Side-chain substitutions in a minibinder against a VRR-NUC domain-containing protein

The target was a VRR-NUC domain-containing protein, and the starting design was a helical minibinder of 72 residues. All structures and binding outcomes here were computed, not measured.

Target sequence: MTKRVSIPTENQEQRALVKWLSLHPTLKDFFYKNNNEGKRTEAQTWNLKLMGLRPGVSDLFIPYPSKSGKYAGLWLEVKRAMNYPPSAKKSDSWVLQEIWIERMKTVGFDGHFCYGWIDGKEIIERYLLS

Starting design: NPVELVRFMRDIDVDDDGNMSEKDEKKMRKLVRKNKPAVEIMVEKMGDDGQGDQLRRVMKAVRRAFKKVKAE

This is the structural model for those sequences.
Amino acid sequence: MTKRVSIPTENQEQRALVKWLSLHPTLKDFFYKNNNEGKRTEAQTWNLKLMGLRPGVSDLFIPYPSKSGKYAGLWLEVKRAMNYPPSAKKSDSWVLQEIWIERMKTVGFDGHFCYGWIDGKEIIERYLLS
Amino acid sequence: NPVELVRFMRDIDVDDDGNMSEKDEKKMRKLVRKNKPAVEIMVEKMGDDGQGDQLRRVMKAVRRAFKKVKAE
């Protein structure tokens, strides 16, 4: 029986990016990962979705201003390091994540999907200089 | 654009309970009032256990100020 090495999962990529952030001399103190700890039960989340509230919240938020001050913070949605087919980008979750990012841009934040943690790191580095 | 608020959050002298000087508390409330939509998002989507001491401390202050602003 042979073992096949798969492309890292979204969770594996998010954990790698968080590890890098946790070692960053500045940003180690200025990020949030999106999780359910101490926030809402799944029932409360389901009920909020029925009321049209905010599904699609990005995986990571960096409330640290870009160098020029053009942006007050950065939202990141972490995907696997692969090329996704167009059908994947039409899924409800993907569309809601795009809508979240576009909404954040209207209130003074930047936002991006990243494809793997290395892509995420490069996006963050460019963001900080923007 | 809430850049002024986020810069203030980064730089403010705040203790473990989210306490700050009276002068800074007045400025925090003003900035929160000016940026209600962004603050509502941050308060709802960021937990009390943010990464790093400064962010964790200052978010206590932001939540407190937002509660007072909402009560106005």

The binder's N-terminus and first helix lay along target loops bearing Y64, P65 and A72. Its third helix set I41, M42 and K45 against a hydrophobic surface formed by target V57, F61, W75, W100, M104, V107 and F109. The following loop and fourth helix met target F30, F31 and Y32. Each candidate was made from the best design so far and compared with it, and all substitutions were in the binder.

The first candidate combined R7H and M42P. R7, in the first helix, had touched target P65, and M42, in the third, had rested on target F61 and F109. The variant was predicted to bind less tightly than the starting design, and it could not be placed reliably on the target. Proline lacks the backbone NH that a helix needs and may have distorted this one, though R7H could also have contributed.

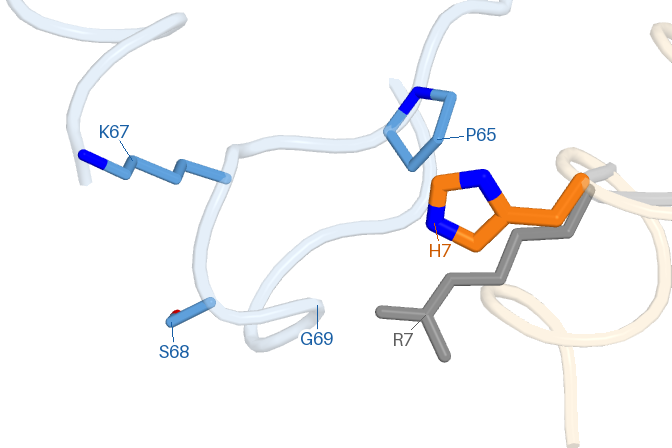
R7H overlaid on the earlier pose near target P65 and K67, with the old side chain gray, the new one orange and target residues blue. Dashes in these pictures mark polar contacts in a single prediction; the text counts only contacts that most of the models share.

Next came E40D and G52D. E40, in the third helix, had no consistent target contact, while G52, in a loop, grazed target K28 and D29. The starting design was predicted to remain the better binder. The variant's position was uncertain. Aspartate suits helices less well than glutamate, and at position 52 it might have been repelled by target D29.

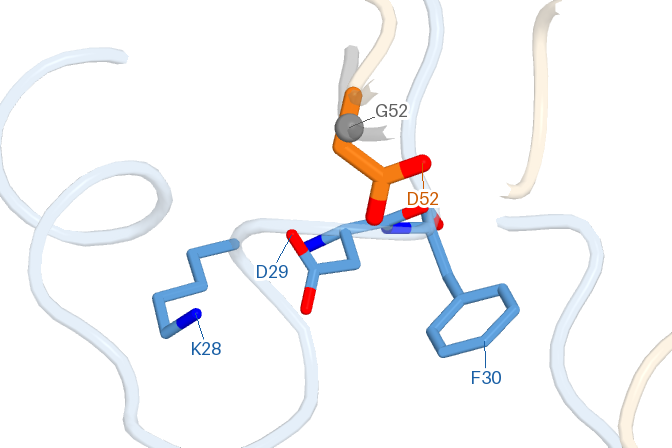
G52D overlaid on the earlier pose near target K28, D29 and F30.

R10L replaced a first-helix arginine that lay against target F30 and Y64. Predicted binding worsened, and no dependable arrangement emerged. Although leucine can pack against aromatic rings, it lacks arginine's reach and positive charge, either of which may have mattered.

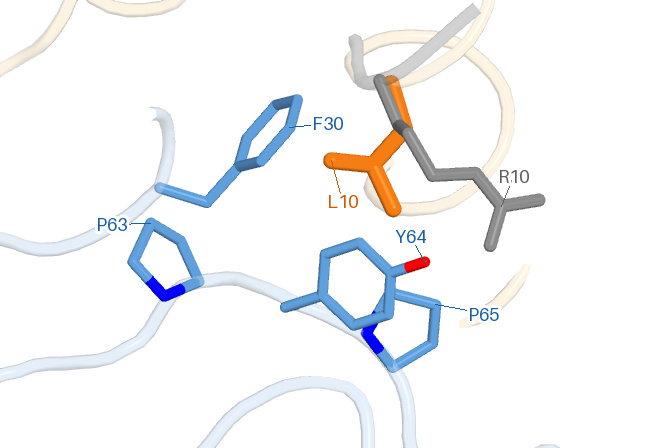
R10L overlaid on the earlier pose near target F30, Y64 and P65.

K45V changed a third-helix lysine that touched target V57 and W100. The variant was predicted to bind far more tightly and became the best design so far. V45 kept those contacts, added target W75 and formed a backbone hydrogen bond to target Y32, while binder L55 lost contact with Y32. A compact nonpolar side chain probably fitted among the tryptophans without the cost of burying a charge.

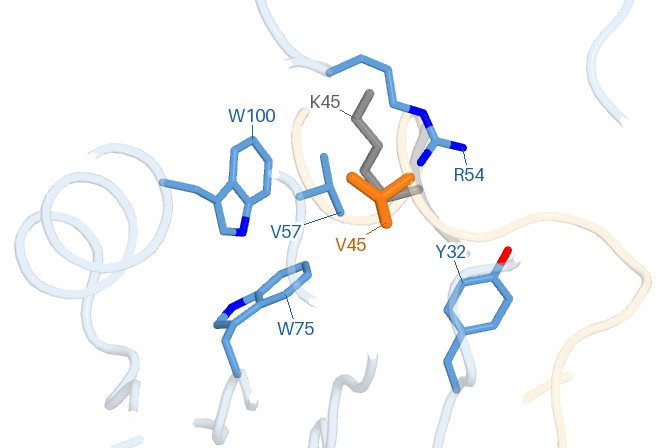
K45V with target Y32, V57, W75 and W100.

E40D was then paired with V45S. E40 now brushed target M51 and L53, and V45 sat against target V57, W75 and W100. The K45V design was predicted to stay ahead by a wide margin. The variant found no trustworthy placement. Serine would offer this hydrophobic site little nonpolar surface, although its effect was not separated from that of E40D.

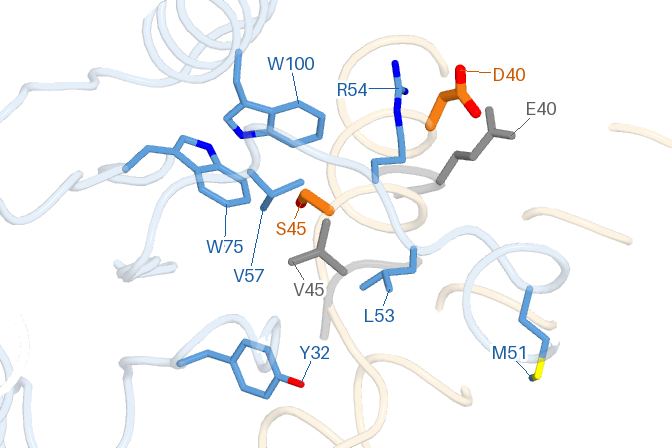
V45S and E40D with target M51, L53, V57, W75 and W100.

The next candidate carried P37K, E44Q and Q54H. In the third helix, P37 had grazed target V107 and E44 had touched target M51 and L53. In the fourth, Q54 had met target F30. Predicted binding improved, and all three were carried forward. K37 lay more fully against V107, binder Q44 kept L53 alone, H54 kept F30, and V45 gained packing against target Y32. Removing a charge beside hydrophobic residues may have helped, as might histidine's ring beside F30, but no substitution could be credited alone.

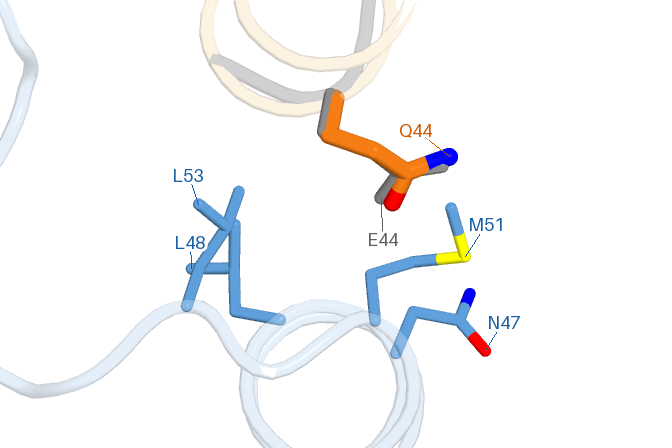
E44Q with target N47, L48, M51 and L53.

K23A shortened a second-helix lysine that had no lasting contact with the target. The variant was predicted to bind far less tightly than the best design so far. A23 also stayed clear of the target, but the backbone hydrogen bond from binder G47 to target Y32 disappeared. Any effect was presumably indirect, and the contacts did not explain its size.

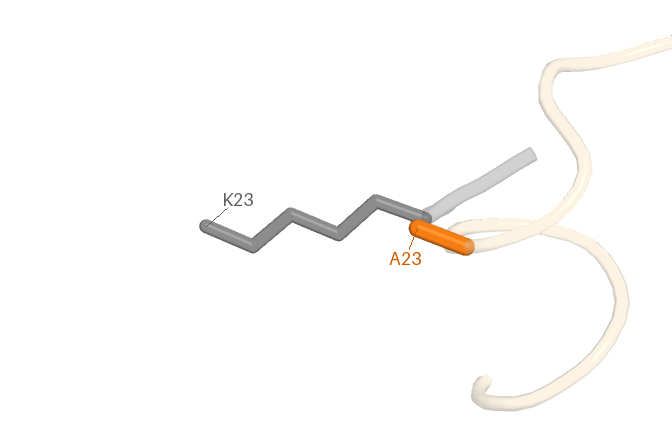
K23A, with no target residue close enough to draw.

V6H, A38L and G52Y were tried together. V6 had nestled against target P63, Y64 and A72, A38 had touched target F109, and G52 had skimmed target K28 and F31. The best design so far was predicted to remain much the stronger binder. The variant's pose was unresolved. Each substitution enlarged a small residue near the target, so crowding was plausible at any of these sites.

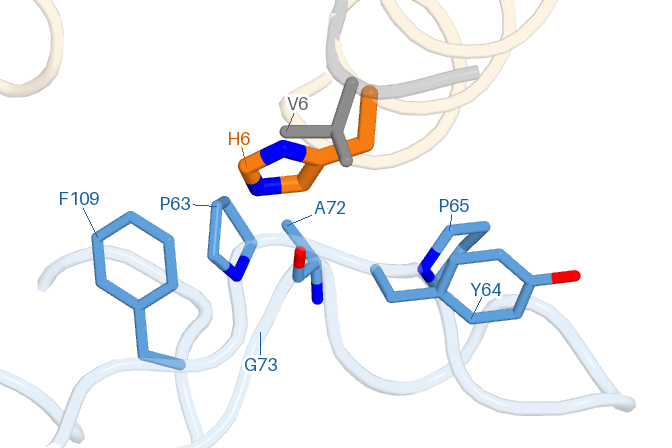
V6H overlaid on the earlier pose near target P63, Y64 and A72.

D11T altered a first-helix aspartate with no regular target contact. Predicted binding worsened sharply, and the binder could not be positioned with confidence. The contacts offered no explanation, though threonine's branched side chain might have weakened the helix.

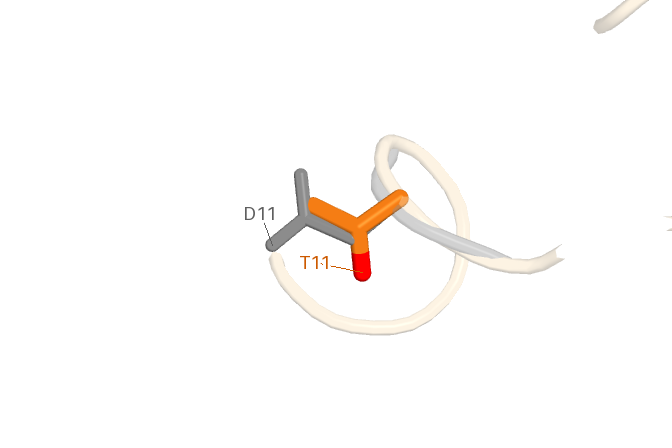
D11T overlaid on the earlier pose, with no target residue close enough to draw.

Another candidate combined R10L, M46W and H54Q. R10 had touched target F30 and Y64, the loop residue M46 had lain against target Y32 and F61, and H54 had met target F30. The variant was predicted to bind far less tightly and had no well-defined pose. Tryptophan may have been too bulky for methionine's place, but R10L had already been unfavorable alone, and H54Q reversed part of an earlier gain.

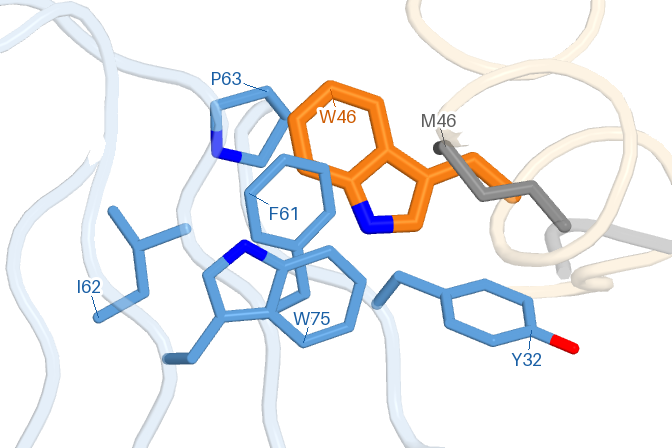
M46W overlaid on the earlier pose near target Y32, F61 and W75.

R10L appeared again, with I41V. R10 still lay against target F30 and Y64, and I41 spanned target W75, W100, M104 and V107. The best design so far was predicted to keep its lead. L10 retained arginine's contacts and added target P65, but binder V6 lost target Y64 and binder R7 lost P65. V41, a carbon shorter, no longer reached V107. Both a shifted first helix and thinner packing at position 41 may have cost something.

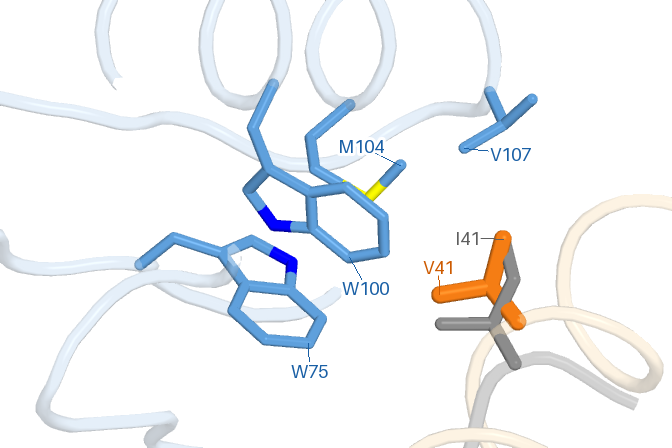
I41V with target W75, W100, M104 and V107.

Q44V and H54T followed. Binder Q44 had touched target L53, and H54 had rested on target F30. Predicted binding improved, making this the best design so far. V44 now met target Q44, N47 and L48, while T54 kept F30 and added target D29. The backbone of V45 gained hydrogen bonds to target R40 and Q44. The smaller side chains may have let that target helix settle closer, though their shares were not separated.

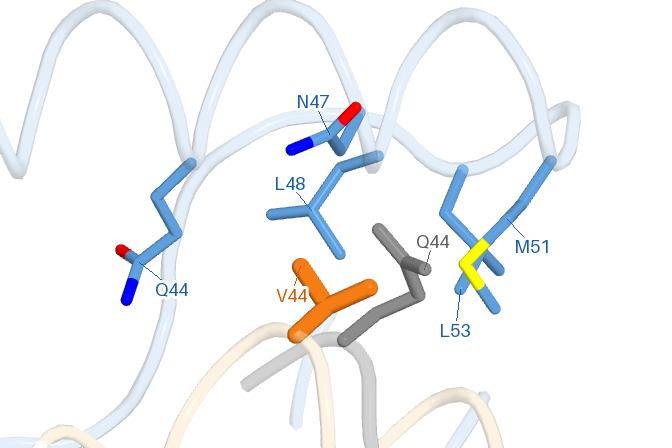
Q44V with target Q44, N47, L48 and L53.

The next candidate carried P2R, V44A and V45I. P2, near the N-terminus, had touched target A72, G108 and F109. V44 had lain along target Q44, N47 and L48, and V45 against target Y32, V57, W75 and W100. The variant was predicted to bind far less tightly, and its placement was unreliable. Arginine might have fitted proline's niche poorly, alanine might have left a gap, or isoleucine might have overfilled valine's site.

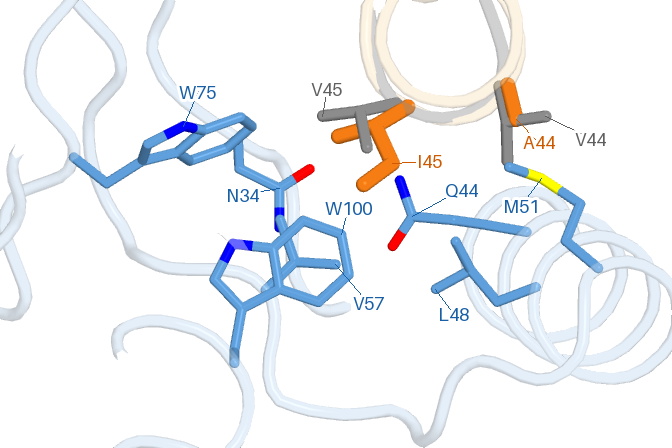
V45I and V44A overlaid on the earlier pose near target L48, V57, W75 and W100.

M46F changed only the loop methionine beside target Y32 and F61. The best design so far was predicted to remain far stronger. No credible pose was found for the variant. Together with the earlier tryptophan candidate, this suggested that the site accommodated a flexible chain better than a rigid ring.

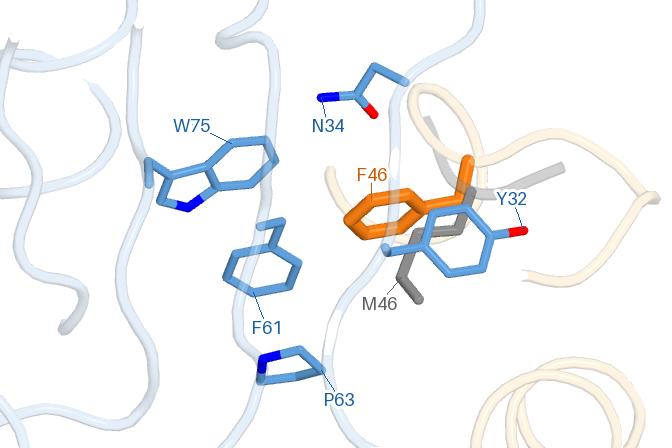
M46F with target Y32, F61, P63 and W75.

P2H and R7F replaced the proline against target A72, G108 and F109 and the arginine against target P65. Predicted binding worsened greatly, leaving the arrangement uncertain. Losing proline's compact shape or arginine's charge could each have unsettled this end of the interface.

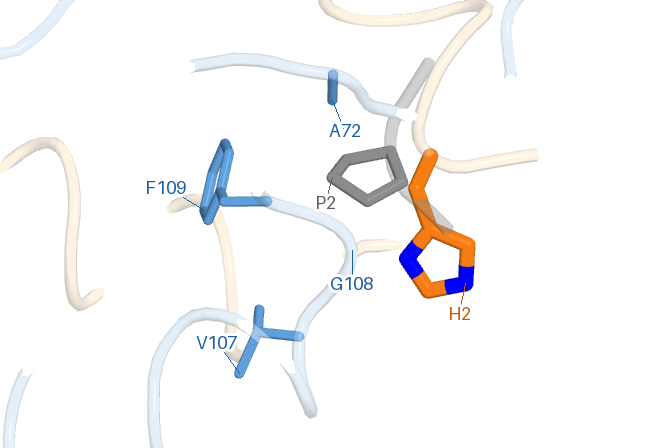
P2H overlaid on the earlier pose near target A72, G108 and F109.

L55M changed a fourth-helix leucine that touched target F30, F31 and P63. The variant was predicted to bind less tightly. M55 kept F30 and P63 but lost F31. Backbone hydrogen bonds also vanished, from binder V45 to target R40 and Q44 and from binder G47 to target Y32. Leucine's branched shape may have helped hold the neighboring stretch of binder in place.

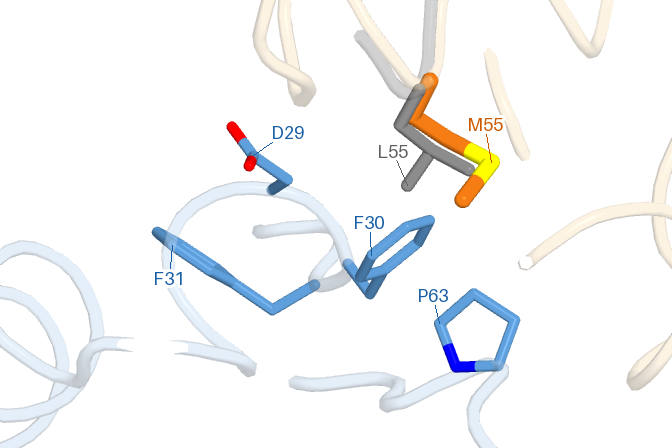
L55M with target F30, F31 and P63.

R7K exchanged the arginine beside target P65 for another positive residue. The best design so far was predicted to remain the better binder. K7 still touched P65, although binder V45 lost its packing against target Y32. Charge alone seemed insufficient, and arginine's broad, flat end may have mattered, but the local contacts did not show why.

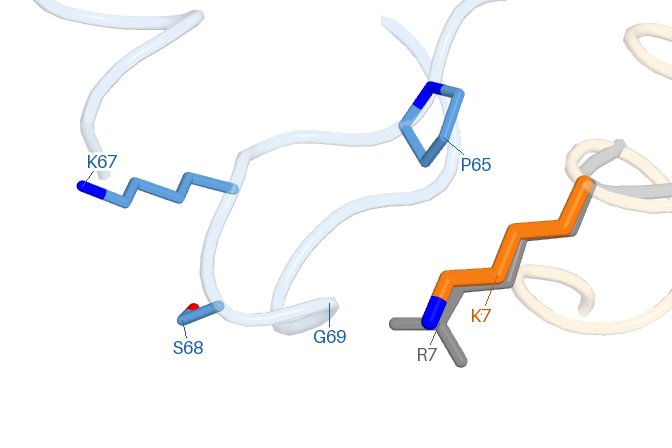
R7K with target P65, K67, S68 and G69.

N1Q was combined with A38L. N1 had hydrogen-bonded to the backbone of target K70, and A38 had sat against target F109. Predicted binding worsened sharply, with no reliable pose. Glutamine's extra length may have disturbed the hydrogen bond, or leucine may have crowded F109. Both candidates containing A38L fared poorly, but neither isolated it.

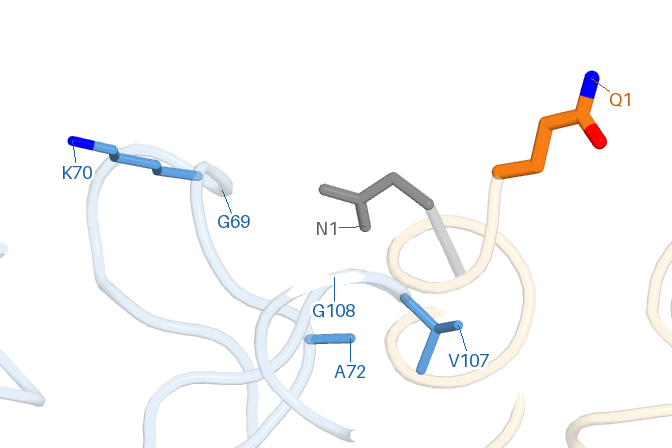
N1Q overlaid on the earlier pose near target G69, K70 and A72.

The best design overall carried P37K, E44V, K45V and Q54T relative to the start. It was predicted to bind far better than the starting design, and its modelled interface was confident.

Final design: NPVELVRFMRDIDVDDDGNMSEKDEKKMRKLVRKNKKAVEIMVVVMGDDGQGDTLRRVMKAVRRAFKKVKAE

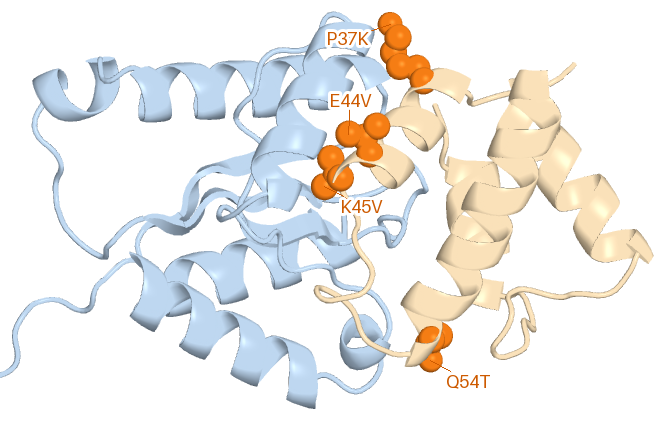
The final complex, with the target pale blue, the binder pale orange and side chains that differ from the start as orange spheres.

The predictions favored a binder with closely fitted aliphatic side chains on the target's aromatic surface. The clearest gain came from valine at binder position 45, against target Y32, V57, W75 and W100, with its backbone hydrogen-bonded to the target. Around it, they favored isoleucine at 41, methionine at 42 and 46 against target F61, and leucine at 55 against target F30, F31 and P63. Valine at 44 and threonine at 54 were favored as a pair. Lysine at 37 arrived with other changes and lay near the like charge of target R103, so its own value was uncertain.

Along the target's Y64 and P65 loop, the predictions favored keeping arginine at binder positions 7 and 10. They disfavored lysine at 45, an aromatic ring at 46, and candidates that enlarged P2, V6, A38 or G52, although those enlargements were only tried in combination. They also favored leaving binder D11 and K23 unchanged, even though neither steadily touched the target.